# Tuning a minibinder against a Staphylococcus restriction endonuclease subunit

The target is restriction endonuclease subunit S from Staphylococcus.

Target sequence: MTEQINTSELRFPEFSYVWKSTLLGDVSYITKLAGFDMQKVFSQELRFKDENGNDYPDWKLKKLSNIADIVGGGIPSTKKSEYWDDDINWFSPVEIGDKEFVSTSQRKITEKGLEKSSTKMLPIGTVLFTSRAGIGKTAILSKEATTNQGFQSIMPKENDLDSYFLYSMTSILKRNAEKVGAGSTFSEVSRKQMEQIKLLIPILKEQKQIGRLFQIINRKINKQIHKIELLKQRKKGLLQKMFM

Starting minibinder: DSDEVIEEFKRLAAELDTSDDGEDILFQLLQIAIEEVIRGGSEELFDLLEEFLDSDDDEAFRKKFAELVEFLSR

Folding the sequences together gives this model.
């Protein structure tokens, strides 16, 4: 005969249910899943097969400059107001690292600002990569943009490199960038240093399968994080009402 | 061995609704499903996994999980 559990039930049963559901697991198991699968895939302990059940070719070591174009940014003169405040995105390093895709920057420049500076228009699918002041933050452009000078942006070559696969390699890319930047007093990575980075990667078709898997997992993680934030706000409001 | 993996999946799935450690069992089941997708699962299995991971509430989650379990049990 089970003992009756004397729970000190809160006045708000939905609060108790929400609290238990949120605390017990959603973030913990999702975090374990993302770390486990990413580690096993990039260590090649687990490898995709093609649609016929056959093994893909072995991963190959590729120089980053052979599979992508590396593009630095720039800053239009801040003394020329006609260079600023129109519709061209212009990212700074503080704006990336939290989301996998970015589309809109805090500051924007004009067409004249673009023409009169060293920054370049980057296409959709470019992987932004911070090259100073926190090396190795990444995001994928979902809209054309430019950047300030704190980036060495990675434009994948069409048949060589998948953008989401590269994004999923952020920690590997960061470590390799830190190695080539070793000995620098200012913790920077130049374009030429980025171009020398070598990555062990599969053929494009396998890259796309890996990217699809991690995108699906990351989408679930982001939904759970958002759900937890909404529940935290609801909990805060209920507690405030209880003590008003 | 694919047969061993599927049998472990079936055993864990039978434990899910009867165990106090449901989250740990769910993690193990999801790990097995992802590994089966990677090792040569069909496009249909990949689509089921995606639908399962996109589930927004407990009812949708359990429904899609049951579909995934049934698919892997064949």
């Amino acid at each position: 005969m089970t003992e009756q559990i004397n729970t000190s039930e809160l006045r708000f049963p939905e609060f108790s249910y929400v609290w238990k559901s949120t605390l017990l697991g959603d973030v913990s198991y999702i975090t374990k899943l993302a770390g486990f699968d990413m580690q096993k895939v990039f260590s090649q302990e687990l490898r995709f097969k093609d649609e016929n059940g056959n093994d893909y070719p072995d991963w190959k070591l590729k120089k980053l400059s052979n599979i992508a174009d590396i593009v630095g940014g720039g800053i239009p003169s801040t003394k020329k107001s006609e260079y600023w405040d129109d519709d061209i995105n212009w990212f700074s390093p503080v704006e990336i690292g939290d989301k996998e895709f970015v589309s809109t920057s805090q500051r924007k420049i004009t067409e004249k600002g673009l023409e009169k500076s060293s920054t370049k228009m980057l296409p959709i699918g470019t992987v932004l990569f911070t090259s100073r002041a926190g090396i190795g933050k990444t995001a994928i452009l979902s809209k054309e943009a430019t950047t300030n000078q704190g980036f060495q942006s990675i434009m994948p070559k069409e048949n060589d490199l998948d953008s989401y696969f590269l994004y999923s390699m952020t920690s590997i890319l960061k470590r390799n960038a830190e190695k080539v930047g070793a000995g620098s007093t200012f913790s920077e990575v130049s374009r030429k240093q980025m171009e020398q980075i070598k990555l062990l990667i599969p053929i494009l078709k396998e890259q796309k399968q890996i990217g699809r898997l991690f995108q699906i997992i990351n989408r679930k993680i982001n939904k759970q994080i958002h759900k937890i934030e909404l529940l935290k706000q609801r909990k805060k409001g209920l507690l405030q009402k209880m003590f008003m | 061995d694919s047969d061993e993996v599927i049998e472990e999946f079936k055993r864990l799935a039978a434990e899910l609704d009867t165990s106090d450690d449901g989250e740990d069992i769910l993690f193990q089941l999801l790990q097995i499903a992802i590994e089966e997708v990677i090792r040569g699962g069909s496009e249909e299995l990949f689509d089921l996994l995606e639908e399962f991971l996109d589930s927004d509430d407990d009812e949708a989650f359990r429904k899609k999980f049951a579909e995934l379990v049934e698919f892997l049990s064949r």

All structures and binding effects described here are predicted by computer, not measured in a laboratory.

## Round 1: S19A/F46M/D58P

S19A/F46M/D58P improves predicted binding and becomes the parent sequence. Of these binder positions, only 46, on helix 3, is in steady contact with the target. Methionine lies against target Phe48, Arg212, Leu213 and Ile216, just as phenylalanine does. Its flexible chain may fit that surface better, or Pro58 may steady binder helix 4, but the effects cannot be separated.

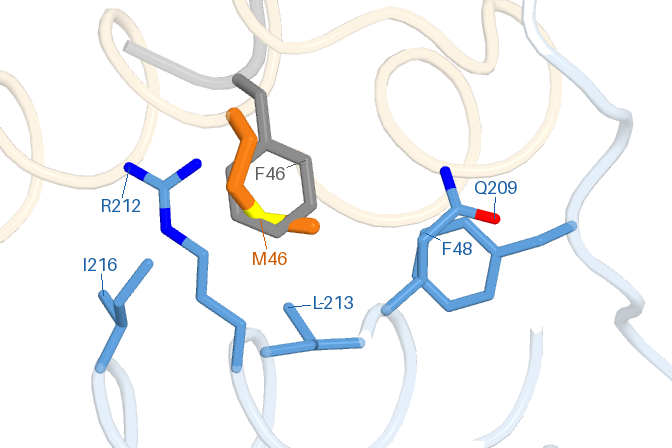
F46M, with the old side chain in gray, the new one in orange, and target Phe48, Gln209, Arg212, Leu213 and Ile216 in blue. Here and below, any dashes link polar atoms that lie close in one sampled model; a bond that most other predictions lack is treated as absent in the text.

## Round 2: I34S/R39K

Predicted binding improves with I34S/R39K, and both substitutions are carried forward. On binder helix 2, Ile34 rests against target Leu33 and Leu213, whereas Ser34 hydrogen-bonds to target Asp37. Binder Lys39 settles against target Leu46, which the arginine only grazes. A hydroxyl plausibly suits the neighboring acid better than a hydrocarbon does, though the gain belongs to the pair.

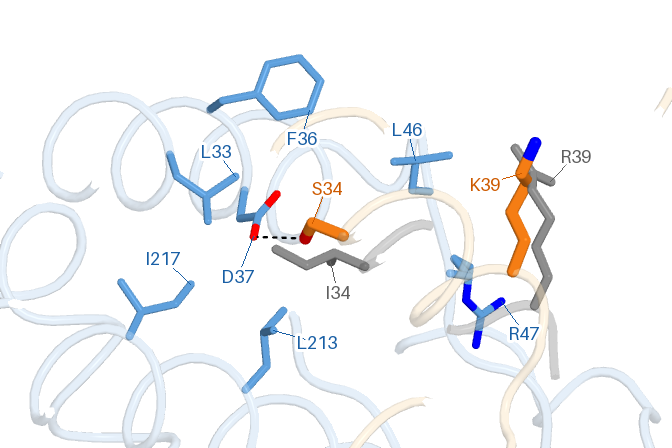
I34S/R39K near target Leu33, Asp37, Leu46 and Leu213.

## Round 3: D3A/L53M

D3A/L53M leaves predicted binding essentially unchanged, so the parent sequence stays. Binder position 3 has no lasting target contact. Binder Met53 keeps leucine's contacts with target Ile30 and Lys220 and adds Ile216 and Ile217, while the binder shifts in its site. Touching more of this hydrophobic surface brings no clear benefit here.

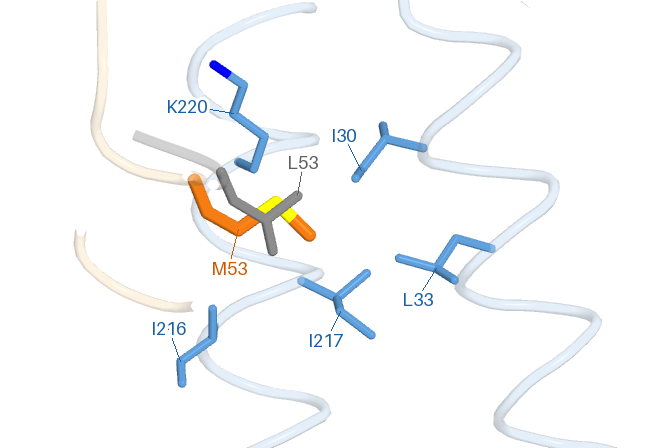
L53M among target Ile30, Ile216, Ile217 and Lys220.

## Round 4: L49F

With L49F, predicted binding is improved, and the substitution joins the parent sequence. Binder Leu49, on helix 3, hardly reaches target Leu213, but phenylalanine sits against both Leu213 and Ile216. Binder Glu23 and Leu26 also gain contact with target Leu23, and binder Leu53 with target Ile217. This lone substitution earns the credit, probably because the ring fills hydrophobic space that leucine leaves open.

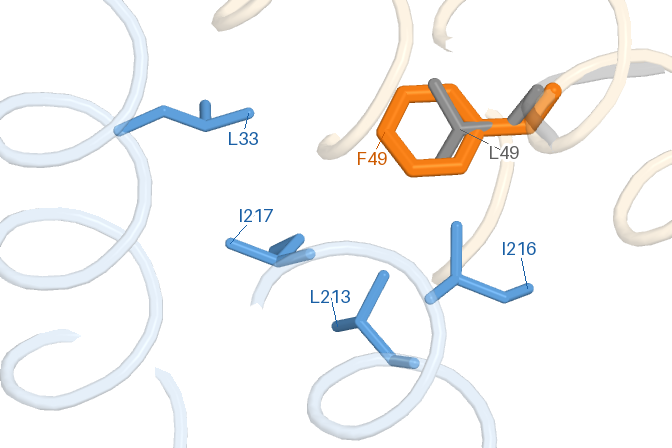
L49F beside target Leu33, Leu213, Ile216 and Ile217.

## Round 5: I38Y/M46D/P58E

I38Y/M46D/P58E sharply reduces predicted binding and is discarded. The binder docks differently: its residue 38 leaves target Leu46, Arg47, Phe48 and Leu213 for Arg212 and Ile216. Binder Asp46 trades methionine's largely hydrophobic contacts for a salt bridge to target Arg219, and binder Glu58 loses proline's contact with target Lys20. Extra bulk at 38 and a charge at 46 may both disrupt the nonpolar center of the interface.

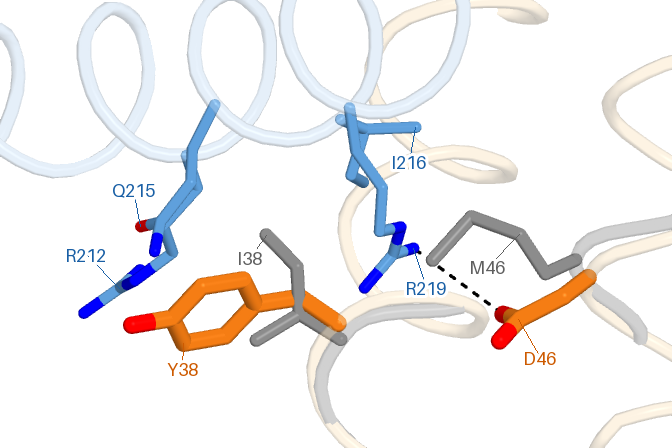
I38Y/M46D near target Arg212, Ile216 and Arg219, with the old binder laid onto the new pose.

## Round 6: E50D

Predicted binding is about the same after E50D, which is not kept. Binder Glu50 forms salt bridges with target Arg212 and Arg219 and touches Ile216. The shorter aspartate retains all but the Arg212 bridge. Nearby, binder Asp54 gains a bridge to target Lys223 while binder Asp56 loses one to target Lys220. This basic stretch of the target seems to accept several arrangements of acids.

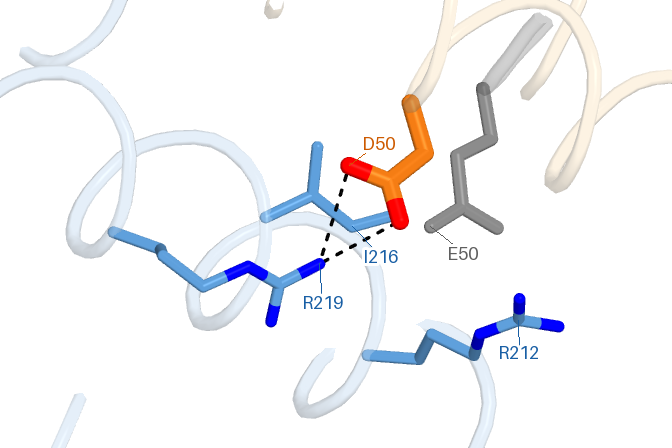
E50D facing target Arg212, Ile216 and Arg219.

## Round 7: I38Y/K39R/E50N

I38Y/K39R/E50N greatly reduces predicted binding, and the parent sequence stands. The variant cannot be placed reliably, so its contacts are unknown. Binder Asn50 lacks the charge that pairs with target Arg212 and Arg219, while binder Arg39 simply restores the starting residue. I38Y, shared with round 5, is a reasonable suspect, although neither round isolates it.

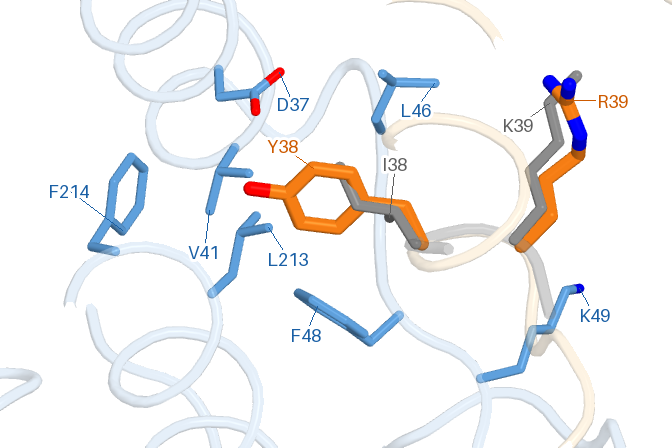
I38Y/K39R laid onto the earlier design's pose, near target Val41, Leu46, Phe48, Lys49 and Leu213.

## Round 8: L26I/I38V

Predicted binding is reduced by L26I/I38V, so neither substitution is retained. Binder Val38, one carbon smaller than isoleucine, still meets target Leu46, Arg47 and Phe48 but no longer reaches Leu213. Binder Ile26 keeps target Tyr29 and loses Leu23. Either loss of hydrophobic contact could explain the decline, which comes despite new salt bridges elsewhere.

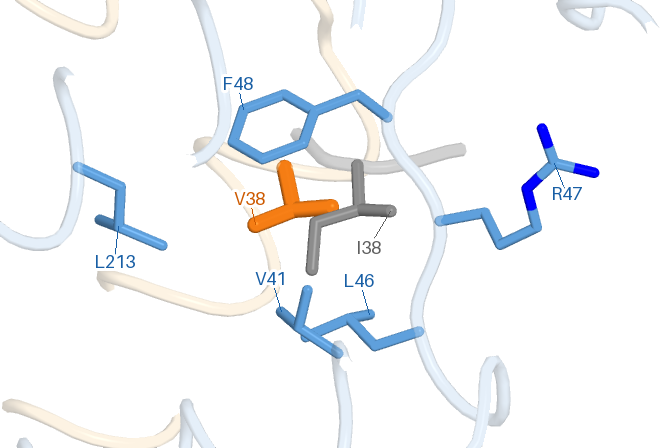
I38V with target Val41, Leu46, Arg47, Phe48 and Leu213.

## Round 9: I38F

I38F reduces predicted binding and is dropped. Binder Phe38 keeps all of isoleucine's partners and adds target Val41, plus a backbone hydrogen bond with target Lys49, although binder Glu35 loses touch with target Phe36. These contacts do not readily explain the result. The site may simply match isoleucine's branched shape better than a flat ring.

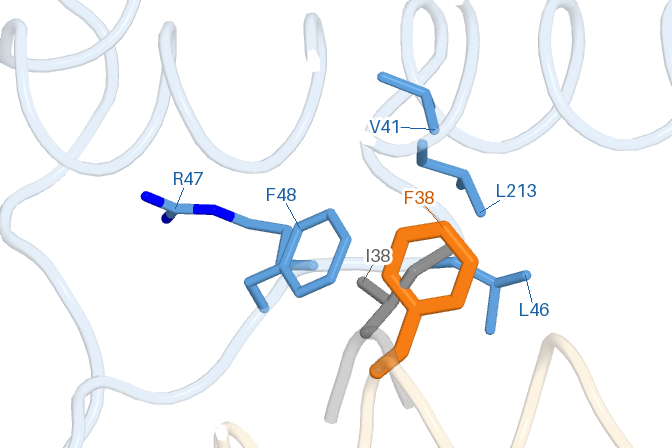
I38F among target Val41, Leu46, Arg47, Phe48 and Leu213.

## Round 10: L16A/D47P

With L16A/D47P, predicted binding is reduced, and the parent sequence stays. Binder Leu16 lies against target Trp19 and has a backbone hydrogen bond with Lys20, whereas alanine only brushes target Tyr17 and Val18. Binder Pro47 gives up aspartate's salt bridge to target Arg212. Proline also lacks the backbone NH that a helix normally uses, so it may distort binder helix 3.

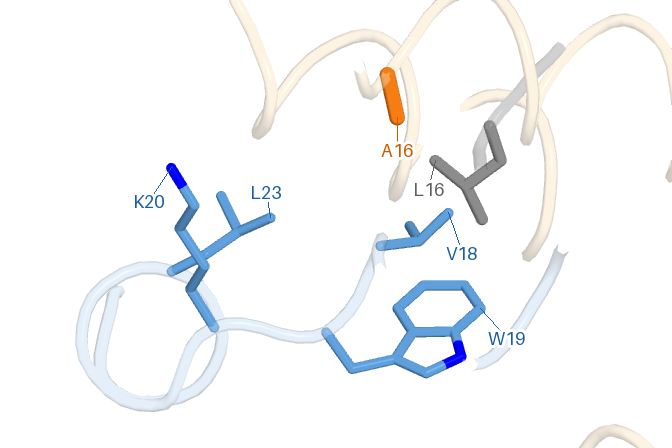
L16A near target Val18, Trp19, Lys20 and Leu23.

## Round 11: F27Y

F27Y leaves predicted binding effectively unchanged and is not adopted. Binder Tyr27 preserves the ring's contacts with target Lys32, Leu33 and Phe36 and adds Tyr29. The extra hydroxyl appears to be tolerated without offering an advantage.

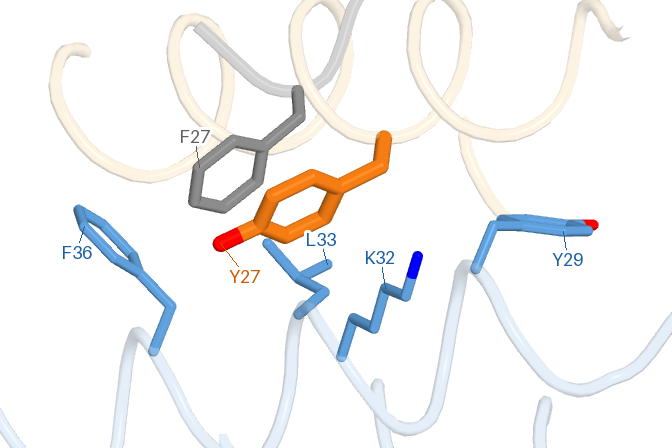
F27Y beside target Tyr29, Lys32, Leu33 and Phe36.

## Round 12: D20E/L53I

D20E/L53I improves predicted binding and gives a new parent sequence. In a binder loop, Glu20 just reaches target Trp19, whereas aspartate has no steady partner. Binder Ile53 keeps target Ile30, Ile217 and Lys220, including the backbone hydrogen bond to Lys220, but loses Ile216. Isoleucine may fit more neatly, yet the contacts offer no clear explanation, and either substitution could be responsible.

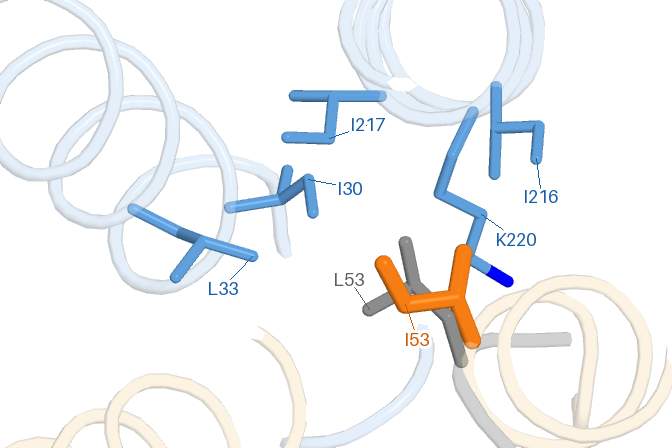
L53I among target Ile30, Ile216, Ile217 and Lys220.

## Round 13: I38K

Predicted binding falls steeply with I38K, which is rejected. Binder Ile38 nestles among target Leu46, Arg47, Phe48 and Leu213, but the lysine variant has no dependable docking arrangement. Burying a charge among these mostly nonpolar groups is probably costly. Together with the valine, phenylalanine and tyrosine variants, this suggests that the site selects for both hydrophobicity and shape.

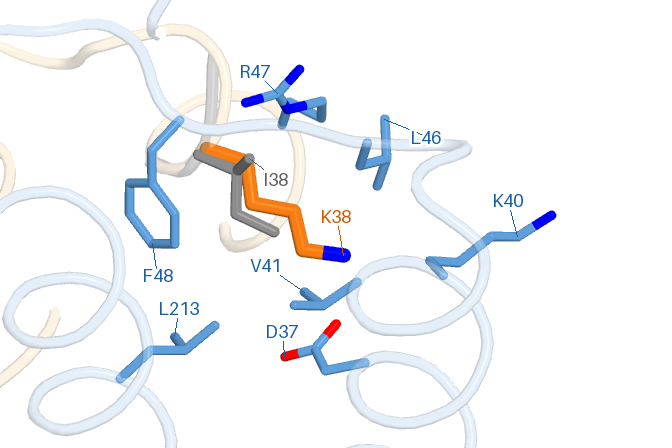
I38K laid onto the earlier design's pose, near target Leu46, Arg47, Phe48 and Leu213.

## Round 14: F27E/D54E

After F27E/D54E, predicted binding is roughly unchanged, and the parent sequence is retained. The binder shifts, and its Glu27 gives up target Leu33 and Phe36 while gaining Tyr29 and a salt bridge to Lys32. Binder Asp24 loses its own bridge to that lysine. Binder Glu54 pairs with target Lys223 as aspartate does. The new interactions may offset the loss of the ring.

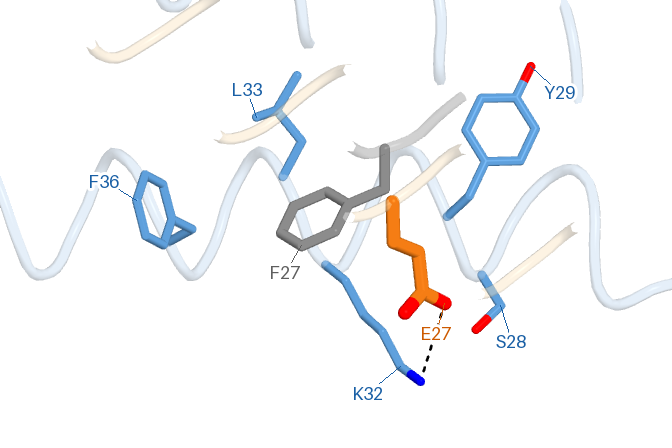
F27E near target Tyr29, Lys32, Leu33 and Phe36.

## Round 15: E7A/D54E/K64Y

E7A/D54E/K64Y reduces predicted binding and is set aside. Binder positions 7 and 64 have no stable target contact before or after. The binder shifts, its residue 54 switches salt bridges from target Lys223 to Arg219, and its Phe61 loses target Leu24. Since D54E is tolerated in round 14, the other substitutions may act indirectly through the binder's fold, but the cause is unresolved.

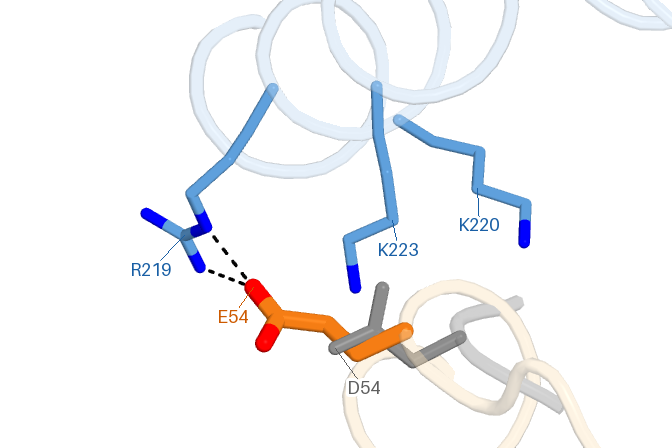
D54E facing target Arg219, Lys220 and Lys223.

## Round 16: F27Y/V37N

Predicted binding is greatly reduced by F27Y/V37N, so the pair is not kept. No trustworthy placement emerges from which to read new contacts. F27Y alone is neutral on an earlier parent sequence, which points toward V37N. Binder Val37 only skims target Phe48, but asparagine is polar and a poor helix former, so it might unsettle helix 2 beside binder Ile38.

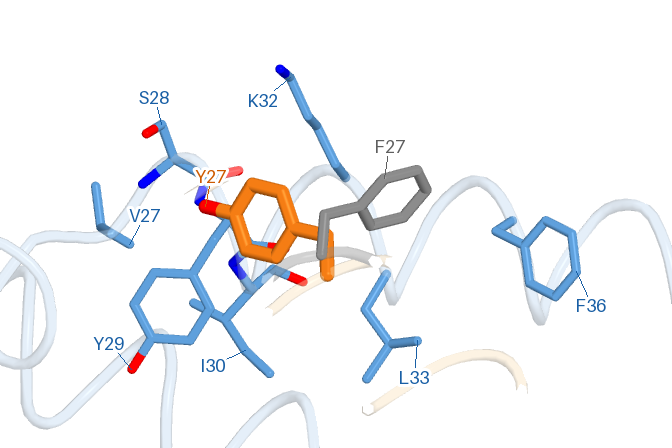
F27Y laid onto the earlier design's pose, near target Tyr29, Lys32, Leu33 and Phe36.

## Round 17: E20L/F27Y

E20L/F27Y strongly reduces predicted binding and is not carried forward. The binder takes a different pose, with its residue 20 leaving a glancing contact with target Trp19 for target Ile228. Binder Tyr27 retains target Leu33 and Phe36 but loses Lys32. Given round 11, the newly hydrophobic loop residue is the likelier cause, though the combination may matter.

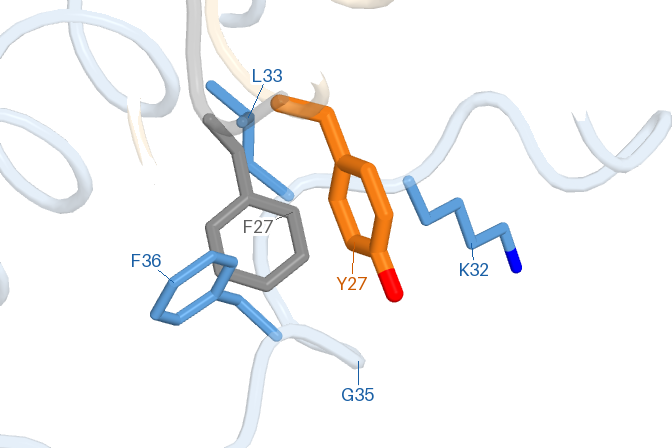
F27Y near target Lys32, Leu33 and Phe36, with the old binder laid onto the new pose.

## The final design

The best design is the parent sequence from round 12, which carries S19A/D20E/I34S/R39K/F46M/L49F/L53I/D58P. Its predicted binding is greatly improved over the start, and its interface is modeled with confidence.

Final sequence: DSDEVIEEFKRLAAELDTAEDGEDILFQLLQIASEEVIKGGSEELMDLFEEFIDSDDPEAFRKKFAELVEFLSR

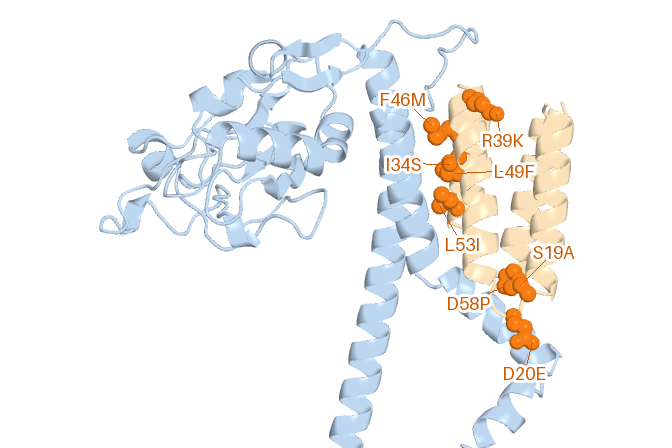
The final complex, with the target in pale blue, the binder in pale orange and side chains that differ from the start as orange spheres.

## What this target wants from a binder

The predictions favor a closely fitted hydrophobic center on binder helices 2 and 3. Binder Ile38 meets target Leu46, Arg47, Phe48 and Leu213, and every variant that replaces it has reduced predicted binding. Binder Phe49, against target Leu213 and Ile216, provides the only gain traced to a single substitution. Flexible Met46 and branched Ile53 extend the binder's nonpolar face, and its Ser34 offers a hydroxyl to target Asp37, though each arrives alongside other changes.

Around that center, the favored design sets acids against the target's basic residues: binder Asp47, Glu50, Asp54 and Asp56 face target Arg212, Arg219, Lys220, Lys223 and Lys227, with some freedom in their pairing. Binder Leu26 and Leu30 cover target Tyr29, and binder Pro58 and Phe61 meet target Leu24. Binder position 27 is more permissive, accepting phenylalanine, tyrosine or, alongside D54E, glutamate.

The predictions argue most clearly against a positive charge or an aromatic ring at binder position 38. Combined substitutions suggest also avoiding an acid at 46, proline at 47, asparagine at 37, leucine at 20 and trimming Leu16. Overall, they favor side chains that match the local shape and polarity over those that merely touch more of the target.